# Designing a minibinder for a Phycisphaerae M15 peptidase

The target is an M15 family peptidase from Phycisphaerae bacterium.

Target sequence: MSFNQATIDELSTLNSRPANLGAWLIWYMGQFGAHVHVTEGLRSAARQRELFAQGRTRPGPIVTNTLASRHMTGRAFDVDFVGVHPDQVHPAWWQFIGKVGEALGLRWGGRWALRDFRHFEG

Starting binder: DIEKLSDEELDKKEDEVSGILAKINKKIEKEHPDELDENVKENVEEYFKKYGPAMKDHFKYMNLFVKLLMVKLKRLIKKEKEEKKKQ

A model of the two together, with the target as the first chain:
Amino acid sequence: MSFNQATIDELSTLNSRPANLGAWLIWYMGQFGAHVHVTEGLRSAARQRELFAQGRTRPGPIVTNTLASRHMTGRAFDVDFVGVHPDQVHPAWWQFIGKVGEALGLRWGGRWALRDFRHFEG
Amino acid sequence: DIEKLSDEELDKKEDEVSGILAKINKKIEKEHPDELDENVKENVEEYFKKYGPAMKDHFKYMNLFVKLLMVKLKRLIKKEKEEKKKQ
């Protein structure tokens, strides 16, 4: 299985451990017919402030409870399923990818009170 | 063979394999610090071949773990279909 260029680019913004484990995660998902890509790796402070403002000073749901995300230090990445709208991904697939990531040694955002099913940290 | 396990047996096996993987992960973190290959921009499959022999036990238990999870996933989806037919 080969990765698309955007996923390679996003993984290349990360520290070695989360980048390597992210590549393993996507590879394992592909072995079972689930094509996964990385939508975001390294994140700027400005972007984190924008996400923090959502549901507080800006409209939309609350998506983060911190201004100090591990995305900002190259230690986190977000994933999505290729060719499936996020709202149409069966919840069991989110549980599946989360467990695979945890077995690889990643921390999964789906365990948090503010559940972030797309988020992994290394 | 694992497809013949009950749901309870699958849960127990998943926990067992998860524990084994946790121990392997700790060993890898101690023996292979963050000085791994930094170039994931190249062919990712080639990267896996380069480090695969050093992680042979990890591959073994990861393959088993993911197969166990897939069996549970298929059963969950089947159960949902049966529940919806009753509605």
């Amino acid at each position: 299985m080969s990765f698309n260029q955007a996923t390679i680019d996003e993984l290349s913004t990360l520290n070695s451990r989360p980048a390597n484990l992210g590549a393993w995660l996507i590879w394992y998902m592909g072995q079972f017919g689930a094509h996964v890509h990385v939508t975001e790796g390294l994140r700027s402070a400005a972007r984190q402030r924008e996400l923090f403002a959502q549901g507080r000073t800006r409209p939309g749901p609350i998506v983060t409870n911190t201004l100090a995300s591990r995305h900002m230090t190259g230690r986190a990445f977000d994933v999505d399923f290729v060719g499936v709208h996020p709202d149409q991904v069966h919840p069991a697939w989110w549980q599946f990818i989360g467990k695979v990531g945890e077995a690889l040694g990643l921390r999964w955002g789906g365990r948090w009170a503010l559940r972030d099913f797309r988020h992994f940290e290394g | 063979d694992i497809e013949k396990l009950s749901d309870e047996e699958l849960d127990k096996k998943e926990d067992e394999v998860s524990g084994i993987l946790a121990k392997i992960n700790k060993k890898i973190e101690k023996e292979h610090p963050d000085e791994l290959d930094e170039n994931v921009k190249e062919n990712v499959e080639e990267y896996f071949k380069k480090y695969g022999p050093a992680m042979k036990d990890h591959f073994k238990y990861m393959n088993l773990f993911v197969k166990l999870l897939m069996v549970k996933l298929k059963r969950l989806i089947k159960k949902e279909k049966e529940e919806k037919k009753k509605q």

None of these binders has been made or tested; all structures and binding effects are computed predictions.

## Trial 1

Q: How would you describe the impact of E29→K + L69→F + L73→R on binding?

A: Strongly negative, the prediction says, with no reliable complex emerging. Binder E29 loses the charge that pairs with target R17, while L69 and L73, which cover target F96, K99, A92 and W93, become aromatic and charged, respectively. Any of these could be responsible. The starting design remains the baseline.

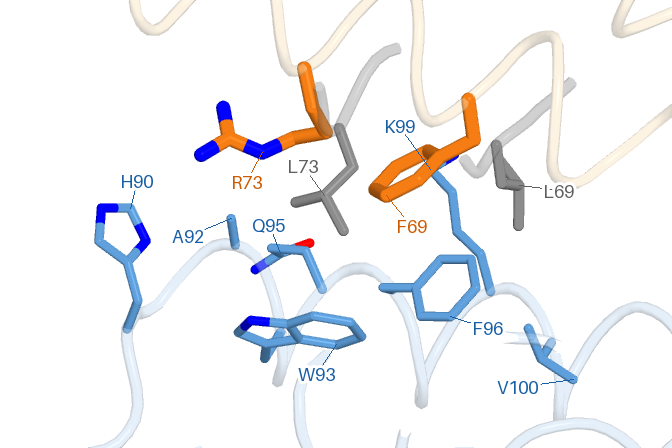
L69→F and L73→R near target A92, W93, F96 and K99, with old side chains gray, new ones orange and target residues blue. The close-ups each come from a single predicted structure, whose polar contacts are dashed; the text goes by what most predictions agree on, which may be fewer bonds.

## Trial 2

Q: Does binding survive E14→L + F48→I + M62→A intact?

A: No, it is predicted to weaken greatly, leaving the binder's placement uncertain. The mutations remove a salt bridge to target K99, a ring against target W24 and W27, and a long side chain against target Y28, A103 and L104. Their effects cannot be separated, and all are discarded.

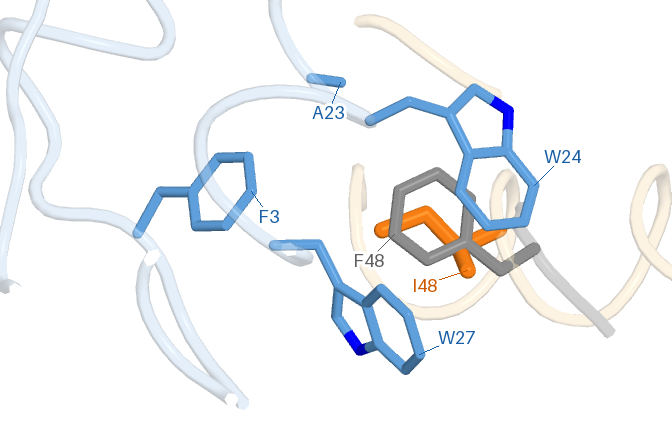
F48→I near target F3, A23, W24 and W27.

## Trial 3

Q: Should D37→F go into the next round?

A: Yes; it is predicted to boost binding and enters the baseline. In the binder's second helix, D37 only grazes target N20, whereas F37 rests against it and makes a backbone hydrogen bond. Binder H58 also gains a hydrogen bond to target Y28, and binder L73 reaches target F96, so the benefit may come partly from the whole binder settling differently.

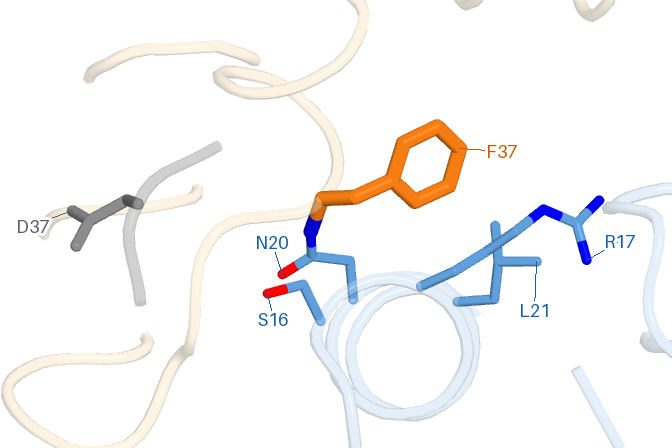
D37→F near target S16, R17 and N20, with the old binder laid onto the new pose.

## Trial 4

Q: Does H58→V raise binding?

A: It lowers predicted binding, so H58 stays. From the binder's third helix, histidine lies against target Y28 and hydrogen-bonds to it. Valine, shorter and nonpolar, only brushes target W24 and Y28, suggesting that reach, the hydrogen bond or both matter here.

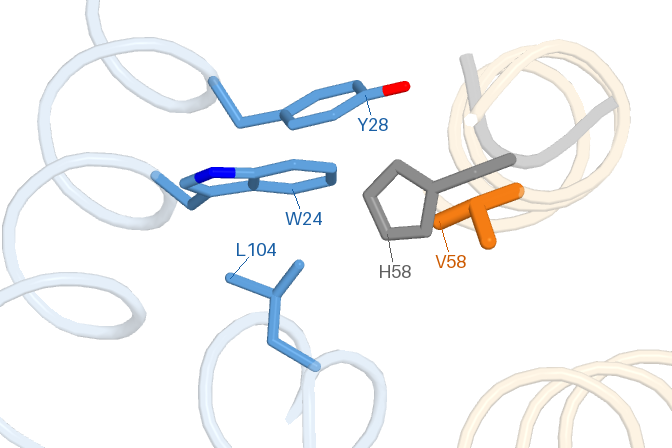
H58→V near target W24, Y28 and L104.

## Trial 5

Q: Will V40→A + E45→Q + K67→L let the binder engage the target more strongly?

A: No, about as strongly, by prediction, and none is kept. Binder position 40 gives up only faint contact with target N20 and A23, and position 45 has no lasting contact either way. At 67, leucine meets target F32 much as lysine's hydrocarbon stem presumably does.

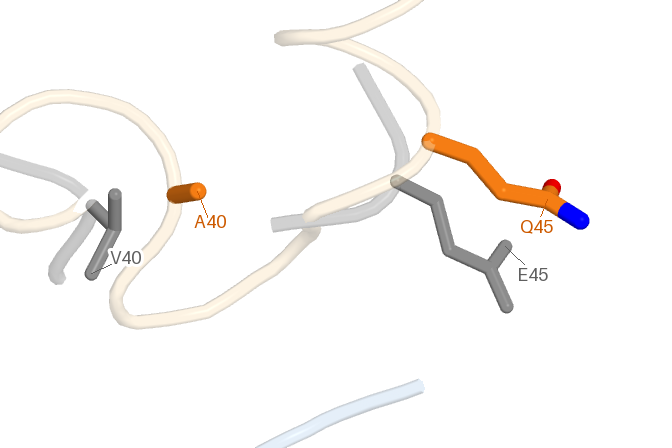
V40→A and E45→Q, with the old binder laid onto the new pose and no target residue close enough to draw.

## Trial 6

Q: How does the E14→D variant fare against the baseline?

A: Far worse in the prediction, which finds no dependable binding arrangement. E14, in the binder's first helix, forms a salt bridge with target K99. Aspartate keeps the charge but is one carbon shorter and less suited to helices, so reach or helix stability may be the problem. E14 stays.

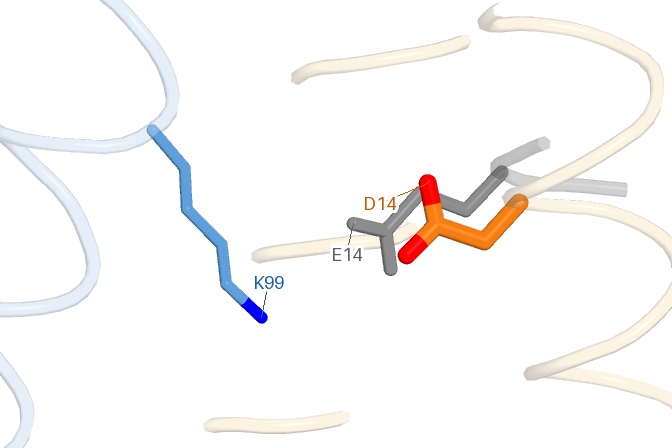
E14→D near target K99.

## Trial 7

Q: What is the impact of V66→I on binding?

A: Positive, as computed, and I66 joins the baseline. Valine in the binder's third helix touches target F32 and F96; isoleucine keeps those and also reaches Y28 and V100. Its extra carbon probably fills this hydrophobic hollow more completely.

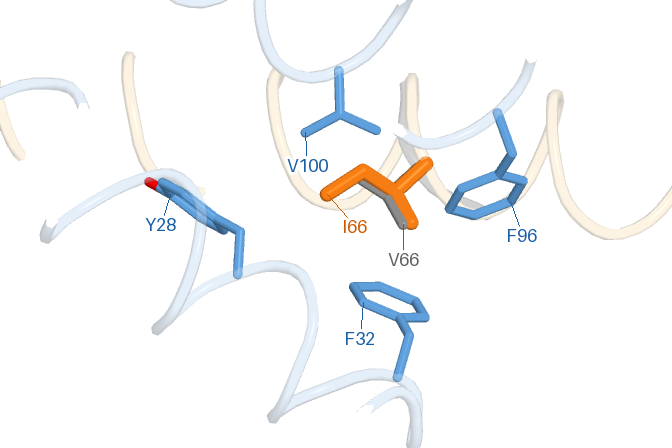
V66→I among target Y28, F32, F96 and V100.

## Trial 8

Q: Does binding come through L36→A intact?

A: Yes, predicted binding holds level. In the baseline, this second-helix leucine only skims target N20, so alanine, which makes no consistent contact, apparently has little to lose. With nothing gained, L36 stays.

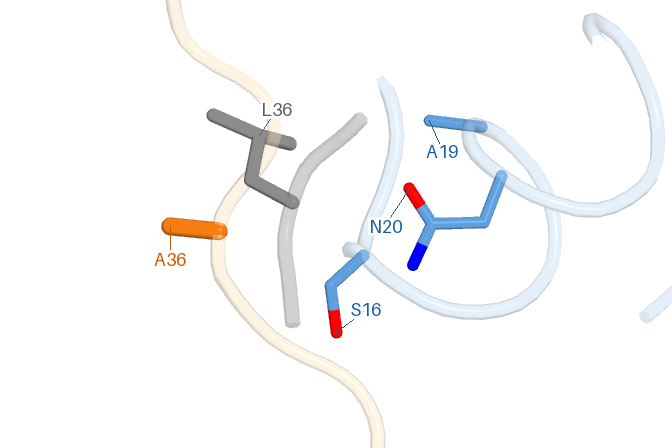
L36→A near target S16, A19 and N20.

## Trial 9

Q: Does E42→K belong in the next round?

A: It is optional, since predicted binding is unaffected, and it is left out. Neither side chain holds on to the target from this spot in the binder's second helix, which probably explains why reversing the charge matters so little.

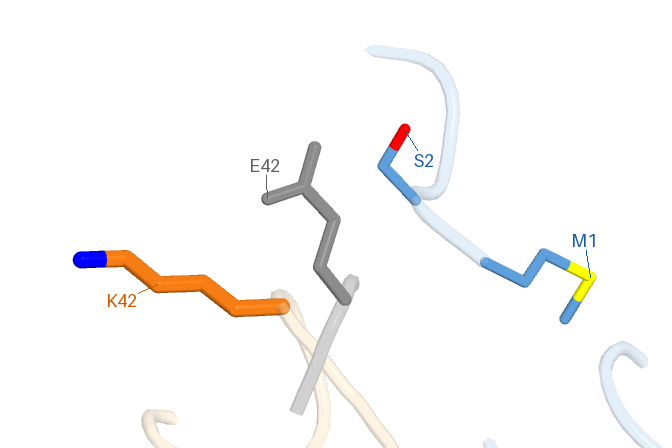
E42→K near target M1 and S2.

## Trial 10

Q: Say whether L73→A raises binding.

A: It doesn't; computed binding is flat, and L73 stays. Alanine still meets target A92 and W93 but no longer F96. Nearby in the third helix, binder K74 picks up target W93 and binder I77 picks up target H90 and A92, perhaps compensating.

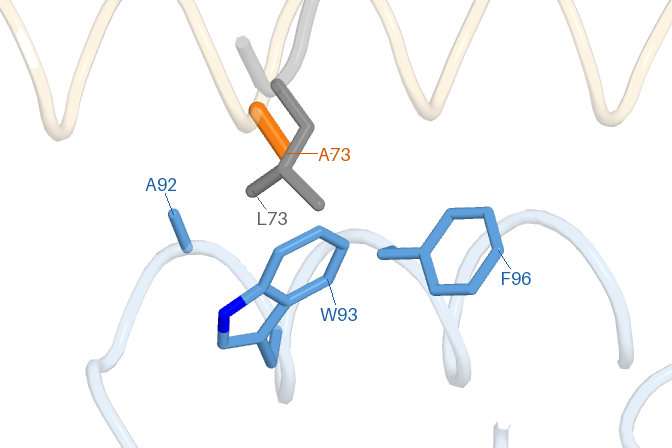
L73→A near target A92, W93 and F96.

## Trial 11

Q: Will I66→W let the binder grip the target more strongly?

A: No, less strongly, as modelled, so I66 stays. Tryptophan reaches target M29 and W93 but lets go of Y28, while binder M62, K67 and L73 lose target A103, F32 and A92, respectively. Despite new contacts elsewhere, the large ring seems to overfill the hollow and disturb its neighbours.

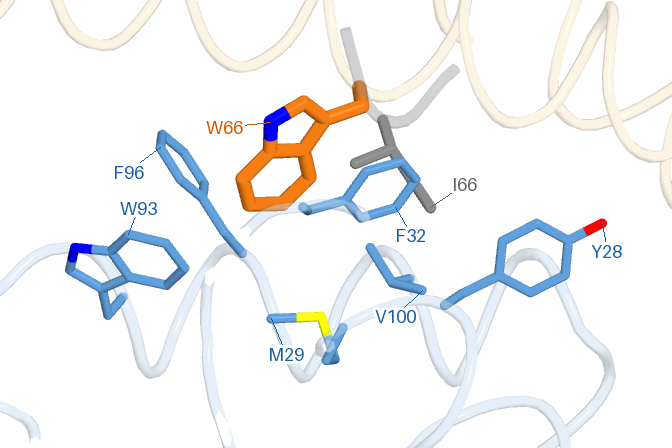
I66→W among target Y28, M29, F32, W93, F96 and V100.

## Trial 12

Q: How does F48→Y compare with the baseline?

A: About equally in predicted binding, and F48 stays. Phenylalanine in the binder's third helix lies against target W24 and W27. Tyrosine keeps only W27, but binder V44 takes up target W24, which may offset the loss.

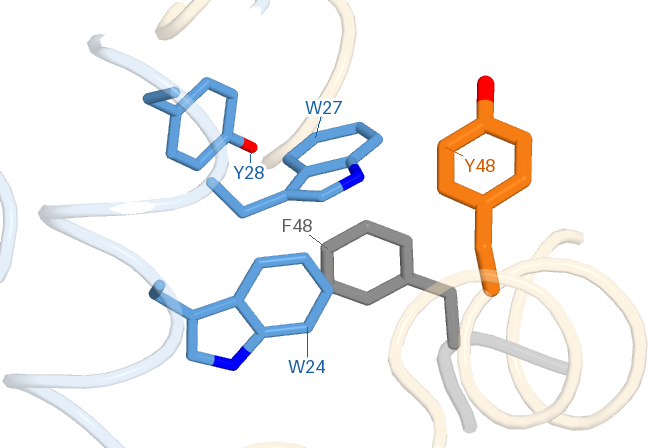
F48→Y near target W24, W27 and Y28.

## Trial 13

Q: How would you describe the effect of E35→L on binding?

A: Negligible, by prediction, and it is not kept. In the loop before the binder's second helix, either residue only grazes target N20, so leucine apparently finds little to bury itself against. Binder F37 also slips off target N20, with no evident cost.

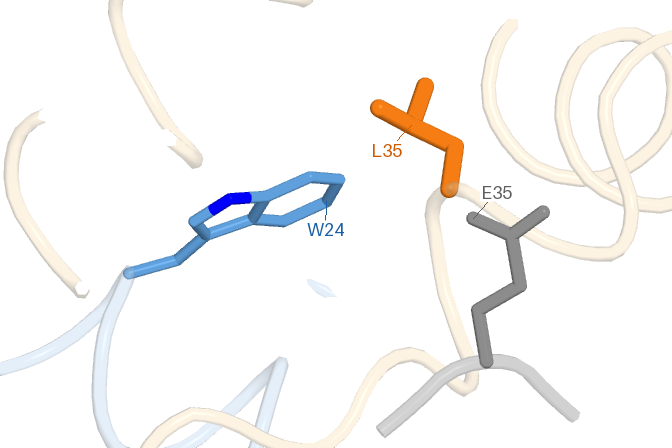
E35→L with target W24, the old binder laid onto the new pose.

## Trial 14

Q: Does binding survive E35→S?

A: Yes, the prediction leaves it intact. Serine makes the same glancing contact with target N20, suggesting that neither glutamate's length nor its charge is needed in this loop. The baseline is unchanged.

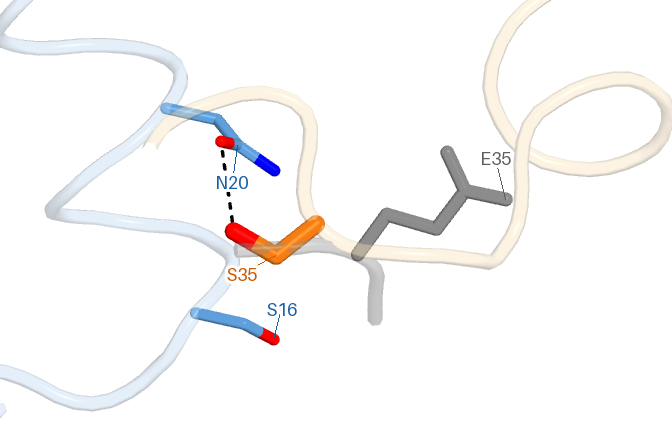
E35→S near target S16 and N20.

## Trial 15

Q: Should V44→M go forward?

A: There is no need; predicted binding is about the same, and V44 stays. Early in the binder's third helix, valine touches target W27, and the longer methionine adds W24. The contacts don't explain why this brings no gain.

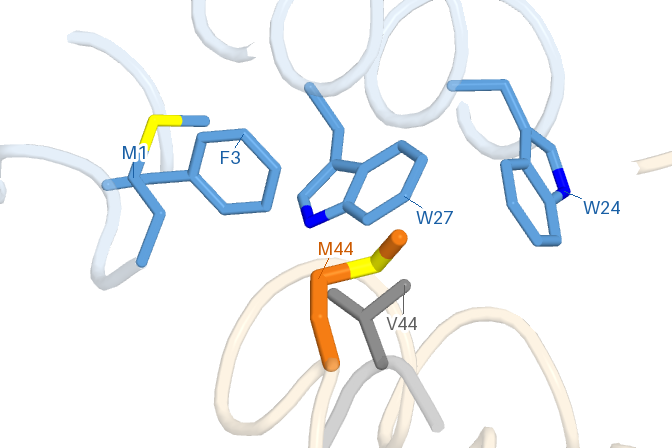
V44→M near target F3, W24 and W27.

## Trial 16

Q: Does E35→D + N39→H + K85→E raise binding?

A: It does in the prediction, and all three enter the baseline. Binder D35 nestles against target N20, which glutamate only skims. Positions 39 and 85, in the second and third helices, make no lasting target contact before or after, though they might affect the binder's shape or charge. No single mutation can take the credit.

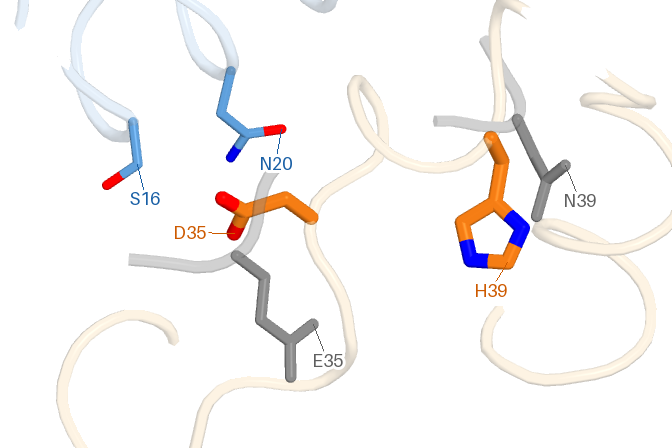
E35→D and N39→H with target S16 and N20, the old binder laid onto the new pose.

## Trial 17

Q: Will D35→N let the binder engage the target more strongly?

A: No, about as strongly, as computed, so D35 stays. Asparagine loosens the contact with target N20, while binder D34 gains target W24 and binder F37 gains target I8. The previous improvement therefore seems not to require a negative charge at 35.

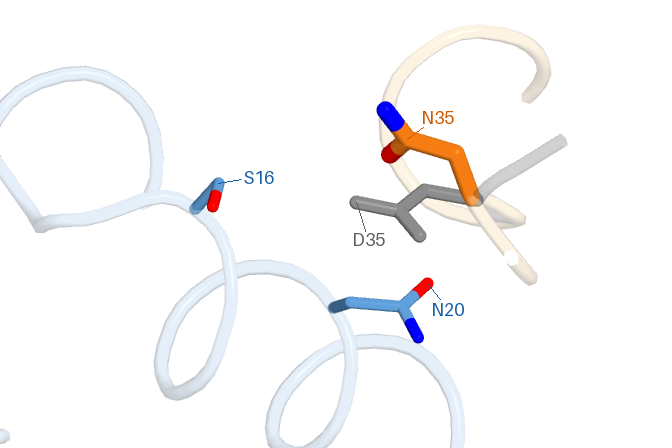
D35→N near target S16 and N20.

## What this target wants

The best design comes from trial 16, carries E35→D + D37→F + N39→H + V66→I + K85→E, and is predicted to bind far better than the start.

Final binder: DIEKLSDEELDKKEDEVSGILAKINKKIEKEHPDDLFEHVKENVEEYFKKYGPAMKDHFKYMNLFIKLLMVKLKRLIKKEKEEKEKQ

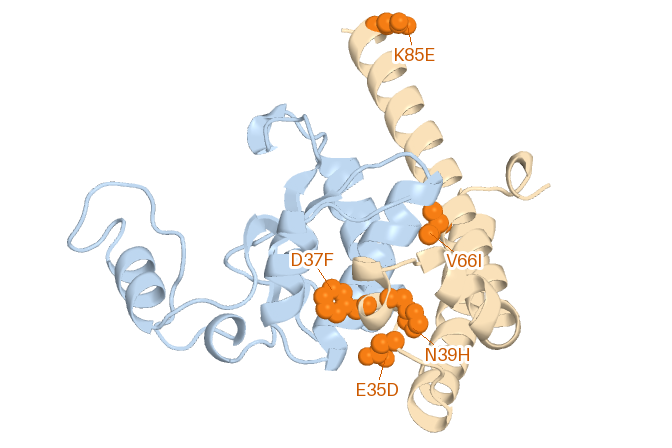
The whole final complex, with the target pale blue, the binder pale orange and side chains that differ from the start as orange spheres.

The predictions favor a largely hydrophobic third helix. Binder F48 and F59 cover target W24 and W27, while M62, F65, I66, L69 and M70 cover the surface around target Y28, F96 and A103. Position 66 does best with a medium, branched side chain: isoleucine beats both valine and tryptophan. In the second helix, phenylalanine is preferred to aspartate at 37, where it finally lies against target L11, S12, A19 and A23.

Among polar contacts, the predictions favor glutamate at binder position 14 for target K99, and histidine at 58 for target Y28. Binder E29 also pairs with target R17, though it is never changed alone. Binder positions 35, 36, 42, 44, 48 and 73 tolerate the single substitutions tried. The predictions argue against shortening E14 or H58, overfilling position 66, and changing several established contacts at once.